Client: Which surface of the target does this nanobody cover? The target is a DUF4258 domain-containing protein from the Bacillus cereus group.

Target sequence: MSNSYFSYELSRIRKSLKEQRVLIGGHTELRCMKRGYFRKDIISCLNSGEITRVQNDSDDTKYIIEGEDSDGNPVVAVVAIRNMVEFDFKLVTFMPPVDNKRFSRVIGIKDTISYRVAI

Starting nanobody: QVQLVESGGGLVQAGGSLRLSCAASGRTDDIFWMGWFRQAPGKERESVAAINWKSGKPHYADSVKGRFTISRDNSKNTVYLQMNSLKPEDTAVYYCAANVLKRGVPPSSVIYWGQGTQVTVSS

Modelled complex:
């Protein structure tokens, strides 16, 4: 078995994307438009990205996916998983990286994932 | 490592019921969810039901919703699948699975599998 980071979760998200079971709320879609992102950018990120953080609070599980938009620029997607079996999900956030330190290094993307899983 | 032991499979007539159990042992501290998959001959393995370990929230495949109930025993690292109103298309090997989140940079996810238990539903 290969050593894959979140390979099962990513394959399920990508299957749901292929089956057109992505939910995008009006607020999220409006913010994407204001940032100049189209659906092709979302698709690019979800197909190419990696899960770098998991948030698991009360009734909400979110995966933070770092990938590239359709032009190859770095982008971050946050998806909320509504059904862990069917992997029905909703795109909650789609934005450029805000702070490389906050997402990848010191504010503890590594530490945050550990603690949030334990919550 | 996590070890998973299933029990409760067997032969049952259509419309009948079975209850599967799966006990997890070993390094179980970081279980994210536990659940059940099934694989019928000539088909790909598919997820059936899962329970978020922290919240206890259950999730189901559409094909079993309303007929199957997943539950857990908080004290025993054990998950149960109550299967009611069984149909011949439910015939499969049922596998217990545990998803474990491993700390690191980057973090990772590993799924551990049981040996499987046969469920056969006759018409």
């Amino acid at each position: 078995m290969s050593n894959s980071y979140f390979s099962y979760e990513l394959s399920r998200i990508r299957k749901s994307l292929k089956e057109q079971r992505v939910l995008i709320g009006g607020h999220t879609e409006l913010r994407c438009m204001k940032r100049g992102y189209f659906r092709k950018d979302i698709i690019s990120c979800l197909n190419s990205g990696e899960i770098t953080r998991v948030q698991n609070d009360s009734d909400d599980t979110k995966y933070i996916i770092e990938g590239e938009d359709s032009d190859g620029n770095p982008v971050v997607a946050v998806v909320a998983i509504r059904n862990m079996v069917e992997f029905d999900f909703k795109l909650v956030t789609f934005m450029p990286p805000v702070d490389n330190k906050r997402f990848s290094r010191v504010i503890g993307i590594k530490d945050t994932i550990s603690y949030r899983v334990a919550i | 490592q996590v070890q998973l032991v299933e029990s409760g499979g067997g032969l049952v007539q259509a419309g009948g019921s079975l209850r599967l159990s799966c006990a997890a042992s070993g390094r179980t501290d970081d279980i994210f969810w536990m659940g059940w998959f099934r694989q019928a001959p000539g088909k790909e393995r598919e997820s059936v039901a899962a329970i978020n370990w922290k919240s206890g929230k259950p999730h189901y495949a559409d094909s079993v919703k309303g007929r199957f109930t997943i539950s857990r025993d908080n004290s025993k690292n054990t998950v149960y699948l109550q299967m009611n109103s069984l149909k011949p298309e439910d015939t499969a090997v049922y596998y217990c699975a545990a998803n474990v989140l491993k700390r690191g940079v980057p973090p990772s996810s590993v799924i551990y599998w049981g040996q499987g238990t046969q469920v056969t539903v006759s018409s």

Consultant: Numbering each chain sequentially, it covers the target's aromatic Y5, F6 and Y8, the acidic E9, strand residues including V54, N56 and T61, and the loop around M84. The binder's CDR3 lies on the aromatic patch, while CDR1 and CDR2 meet the strands and loop. All structures and binding effects here are predictions, not measurements.

Client: Is W33F+N52D+P106R expected to increase the binder's affinity?

Consultant: No; a large decrease is expected. Originally, binder W33 rests on target M84, N52 hydrogen-bonds to target N56, and P106 lies against target Y5. The variant has no reliable placement, and the blame cannot be divided among its edits.

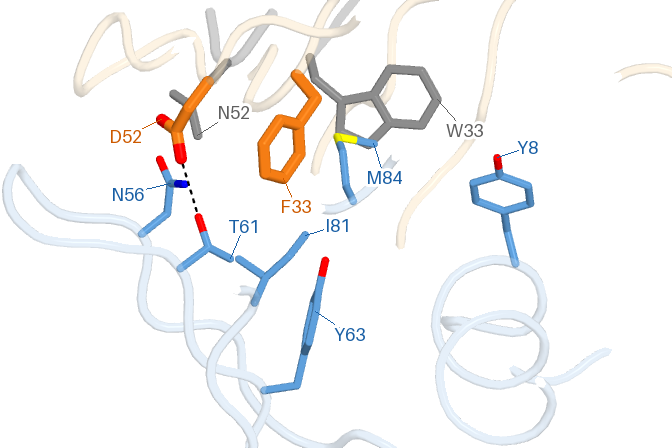
W33F and N52D are shown near target Y8, N56, T61 and M84, with old side chains gray, new ones orange and target residues blue. Each close-up shows one of several predicted models, with close polar atoms joined by dashes; the description keeps to bonds found in a majority of the models.

Client: Does the binder bind better with N52L+H59L+S109F?

Consultant: No, it is predicted to be far worse, with no clear binding mode. All three edits remove hydrogen-bonding side chains, whose target partners are N56, the M84 backbone and E9, respectively. Any of those losses could matter.

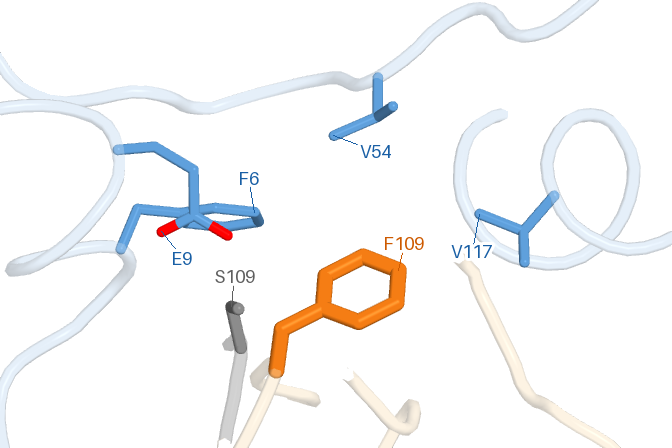
S109F is overlaid on the earlier pose beside target F6, E9 and V54.

Client: Is W33F alone better, worse, or the same as the starting design?

Consultant: Much worse in the prediction, which cannot place it confidently. Phenylalanine is still aromatic, so this CDR1 position probably needs tryptophan's broader ring to cover target M84.

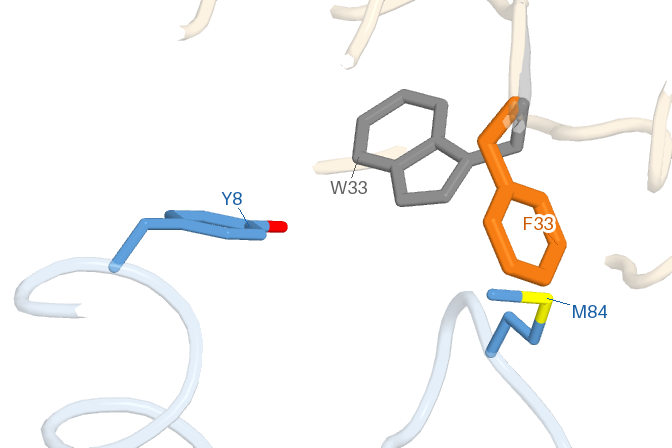
W33F is overlaid on the earlier pose beside target Y8 and M84.

Client: Does S109I reduce affinity?

Consultant: Yes, predicted affinity falls sharply, and the pose becomes uncertain. In CDR3, S109 fits against target F6 and hydrogen-bonds to target E9. Isoleucine cannot make that side-chain bond and may be too bulky.

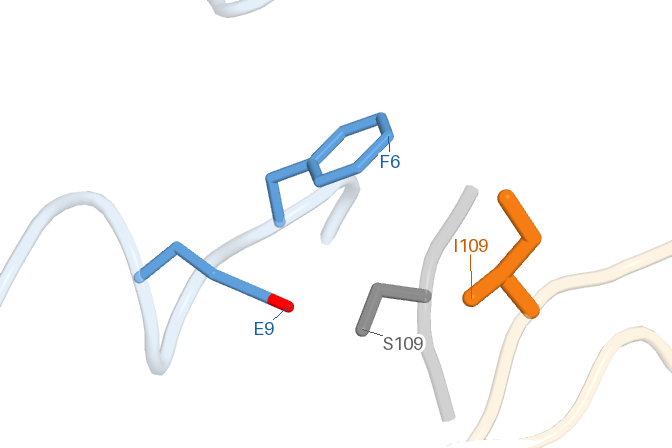
S109I is overlaid on the earlier pose beside target F6 and E9.

Client: Is G104Y expected to increase affinity?

Consultant: No; a steep decrease is expected, with no dependable pose. Binder G104 has no lasting target contact, so contacts don't explain this. Glycine may allow a bend in CDR3 that tyrosine resists.

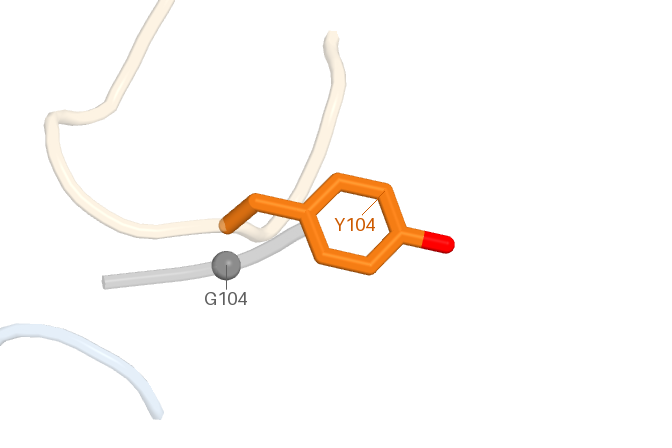
G104Y is overlaid on the earlier pose, with no target residue close enough to draw.

Client: Does it bind better with H59S+N99D+P107G?

Consultant: No, modelled binding is far worse, and the arrangement is unresolved. Binder H59 originally touches target N83, M84 and V85, N99 hydrogen-bonds to target E9, and P107 meets target F6 and T52. Aspartate might repel E9 and glycine might loosen CDR3, but neither effect is isolated.

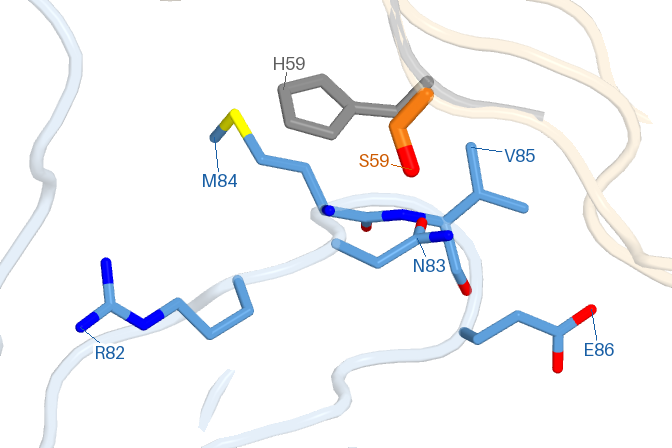
H59S is overlaid on the earlier pose beside target R82 through E86.

Client: How does V105R compare with the best design so far?

Consultant: It is predicted to be better, and is carried forward. Neither valine nor arginine at this CDR3 position holds a steady target contact. Elsewhere, binder S47 gains packing against target V85, and binder K57 forms a salt bridge with target D60, so the benefit may be indirect.

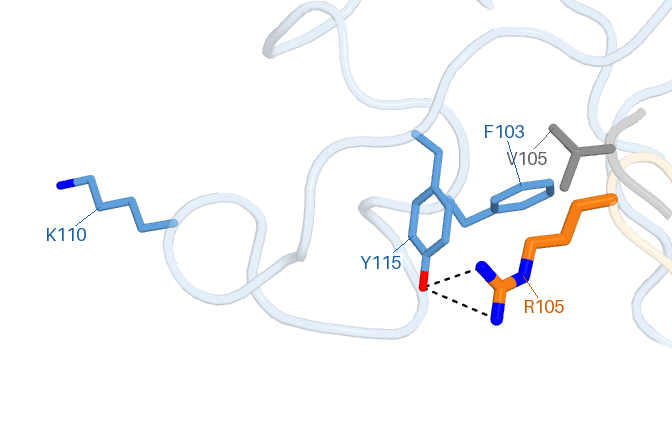
V105R is shown with target F103, K110 and Y115.

Client: Does adding K54T+R105F reduce affinity?

Consultant: Yes, computed affinity drops greatly, leaving no trustworthy pose. Binder K54 only grazes target N56 and D57, and binder R105 has no stable partner, so contacts explain little. Losing two positive charges may hurt near an acidic target loop.

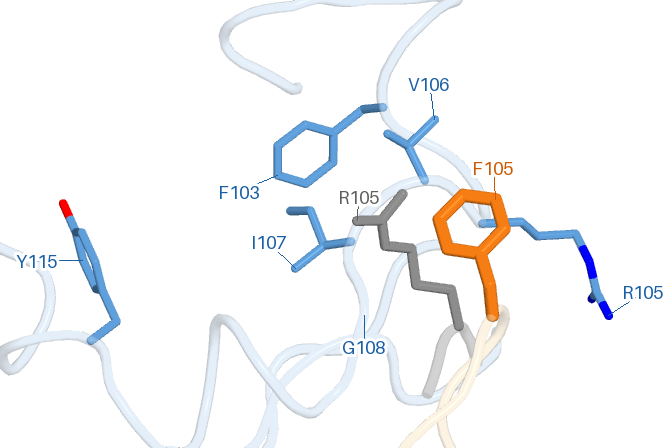
The binder's R105F is shown with target F103, V106, I107 and Y115.

Client: Is N52T+K54S+N99K expected to increase affinity?

Consultant: No; a large decrease is expected, and no placement is convincing. The edits disturb binder N52's hydrogen bond to target N56, K54's light contacts, and N99's bond to target E9. Lysine could in principle pair with E9, but that does not rescue this combination.

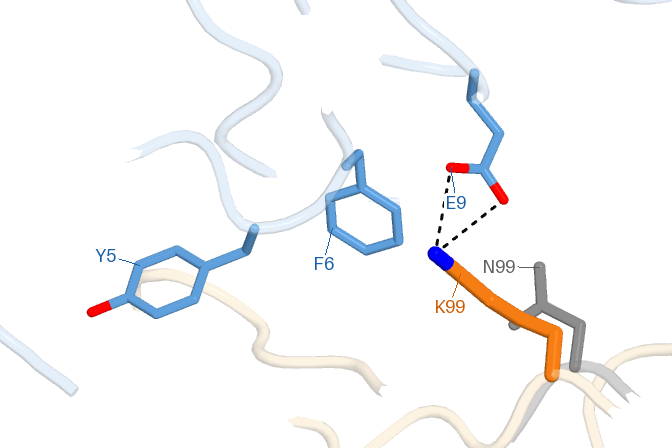
N99K is shown with target Y5, F6 and E9.

Client: Does it bind better with F32L+N52D+K102L?

Consultant: Yes, better by prediction, and all three join V105R. Binder L32 keeps phenylalanine's packing on target V54 and N56, though not T61. Binder D52 hydrogen-bonds to target T61 instead of N56, and a carboxylate is a good acceptor for a threonine hydroxyl. Binder position 102 has no steady contact before or after.

In CDR2, K54 now settles against target N56 and D57, and S55 against target S58. The binder loses K57's salt bridge, H59's bond to the target M84 backbone, and Y60's backbone bond to target N83. No single edit can take the credit, and N52D also appears in an earlier losing combination.

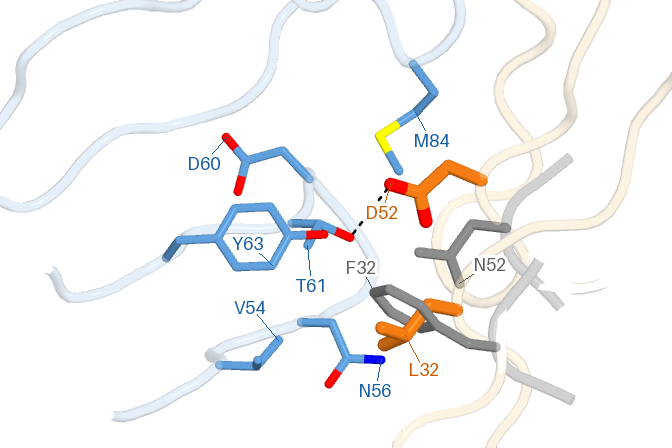
F32L and N52D are shown with target V54, N56, T61 and M84.

Client: Is N99Y+R103Y+G104V better, worse, or the same as the best design so far?

Consultant: Far worse as modelled, without a settled pose. Binder N99 now just brushes target E9 and Y63, while R103 and G104 of the binder lack steady contacts. Crowding or a changed CDR3 shape is plausible, and the latter would fit G104Y too.

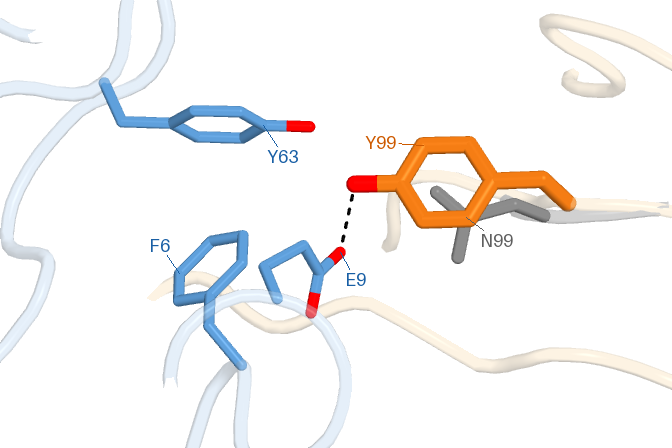
N99Y is shown with target F6, E9 and Y63.

Client: Does L32V+D52Y reduce affinity?

Consultant: Yes, predicted affinity decreases markedly. The binder's shorter V32 loses target V54 and only skims N56, T61 and Y63. Binder Y52 gives up the T61 bond to lie against target M84 and bond to its backbone. Despite other new contacts, binder S55 and K57 release the target's S58 and D59 stretch. Those losses may outweigh the gains.

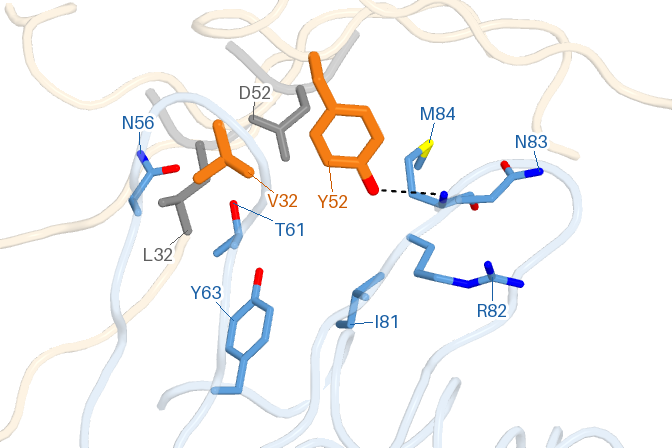
D52Y and L32V are shown with target N56, T61, Y63 and M84.

Client: Is H59I expected to increase affinity?

Consultant: No; a large decrease is expected, with the pose in doubt. In the best design so far, binder H59 touches target N83 and M84 and hydrogen-bonds to the target R82 backbone. Isoleucine's branched, nonpolar side chain cannot make that bond, which probably matters.

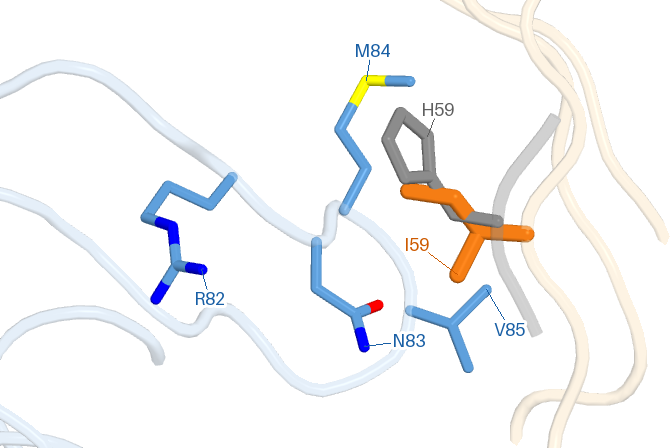
H59I is shown with target R82, N83, M84 and V85.

Client: Does it bind better with H59S+P107W?

Consultant: Yes, predicted binding is better, and both edits are kept. Binder S59 fits against target N83, M84 and V85, bonding to the backbone of M84 instead of R82. Where binder P107 touches only target F6, the broad W107 ring also reaches R53 and V54. Either edit could drive the gain, but serine is evidently tolerated here, despite the earlier loss alongside N99D+P107G.

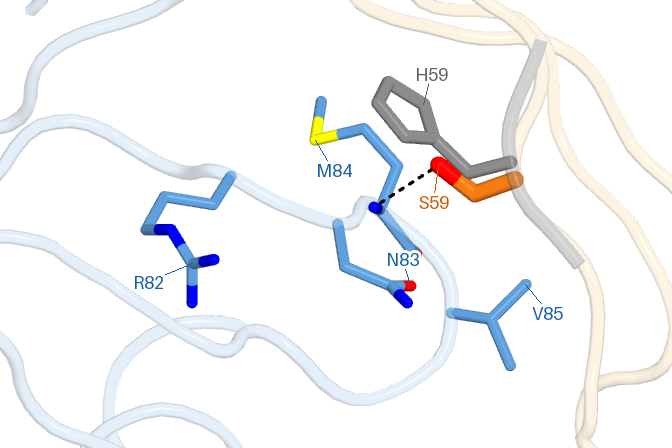
H59S is shown with target R82, N83, M84 and V85.

Client: Is S59T+L101Y+I111T better, worse, or the same as that design?

Consultant: Much worse in the computation, which finds no secure placement. Threonine adds a branch where binder S59 meets the target's M84 loop. Tyrosine may crowd the spot where binder L101 meets target F6 and V54, and I111T offers target Y8 less nonpolar surface. Their separate effects are unknown.

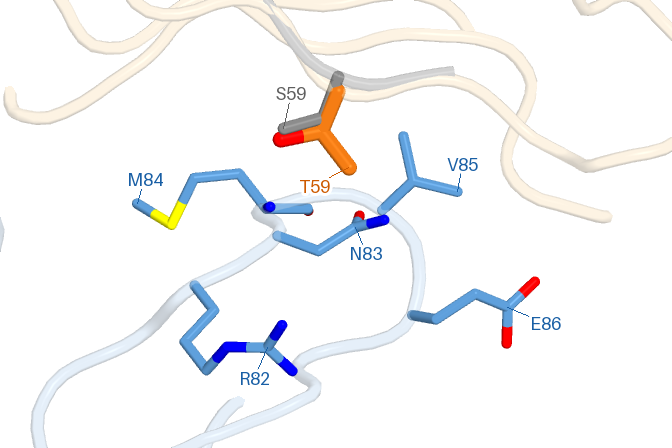
S59T is overlaid on the earlier pose beside target R82 through E86.

Client: Does I111W reduce affinity?

Consultant: Yes, modelled affinity falls substantially. Binder W111 still rests on target Y8, but binder W33 loses its contact with Y8, and S55 leaves target S58 and D59. Binder L32 gains target N56 and K57 pairs with target D60, apparently without compensating. The larger ring may shift how the whole binder sits.

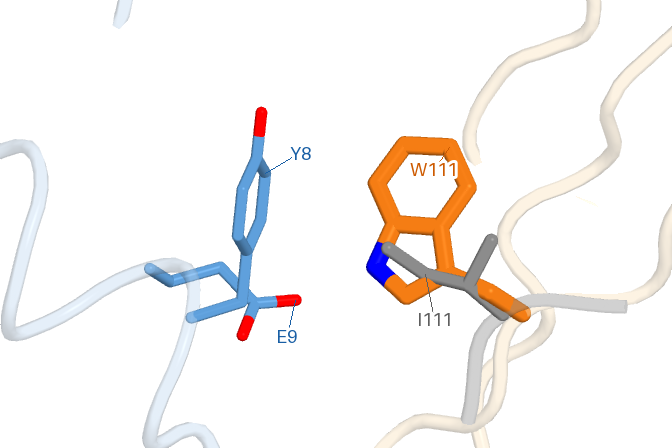
I111W is shown with target Y8 and E9.

Client: Which design is best overall?

Consultant: The one carrying F32L+N52D+H59S+K102L+V105R+P107W. It is predicted to bind far better than the start, with a confidently modelled interface.

Its sequence: QVQLVESGGGLVQAGGSLRLSCAASGRTDDILWMGWFRQAPGKERESVAAIDWKSGKPSYADSVKGRFTISRDNSKNTVYLQMNSLKPEDTAVYYCAANVLLRGRPWSSVIYWGQGTQVTVSS

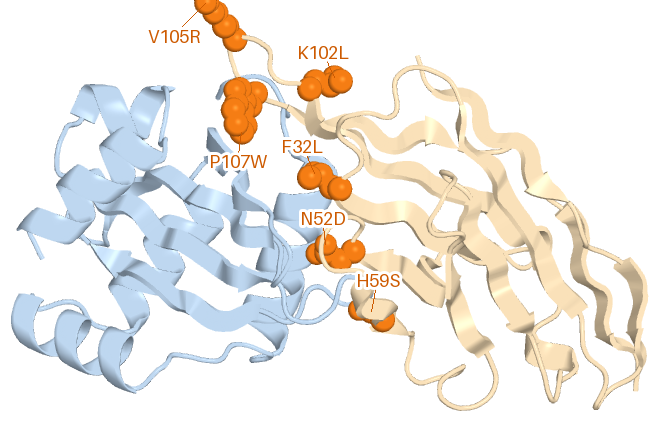
The whole final complex is shown with the target pale blue, the binder pale orange, and side chains that differ from the start as orange spheres.

Client: What does this target want from a binder?

Consultant: The predictions favor nonpolar side chains of well-matched size over its hydrophobic residues: binder W33 on target Y8 and M84, F37 and I111 on target Y8, L101 and W107 on target F6 and V54, and P106 on target Y5. They also favor compact hydrogen-bonding partners: binder S109 for target E9, D52 for target T61, and S59 for the target M84 backbone. Binder K54, S55 and K57 hold the target stretch from N56 to D59. Arginine is favored at binder position 105, though without a steady contact, while support for D52, S59 and W107 comes only from combined edits.

In the binder, the predictions argue against shrinking W33 to phenylalanine, enlarging I111 to tryptophan, putting a nonpolar side chain like isoleucine at 59 or 109, or replacing G104 with something bulky.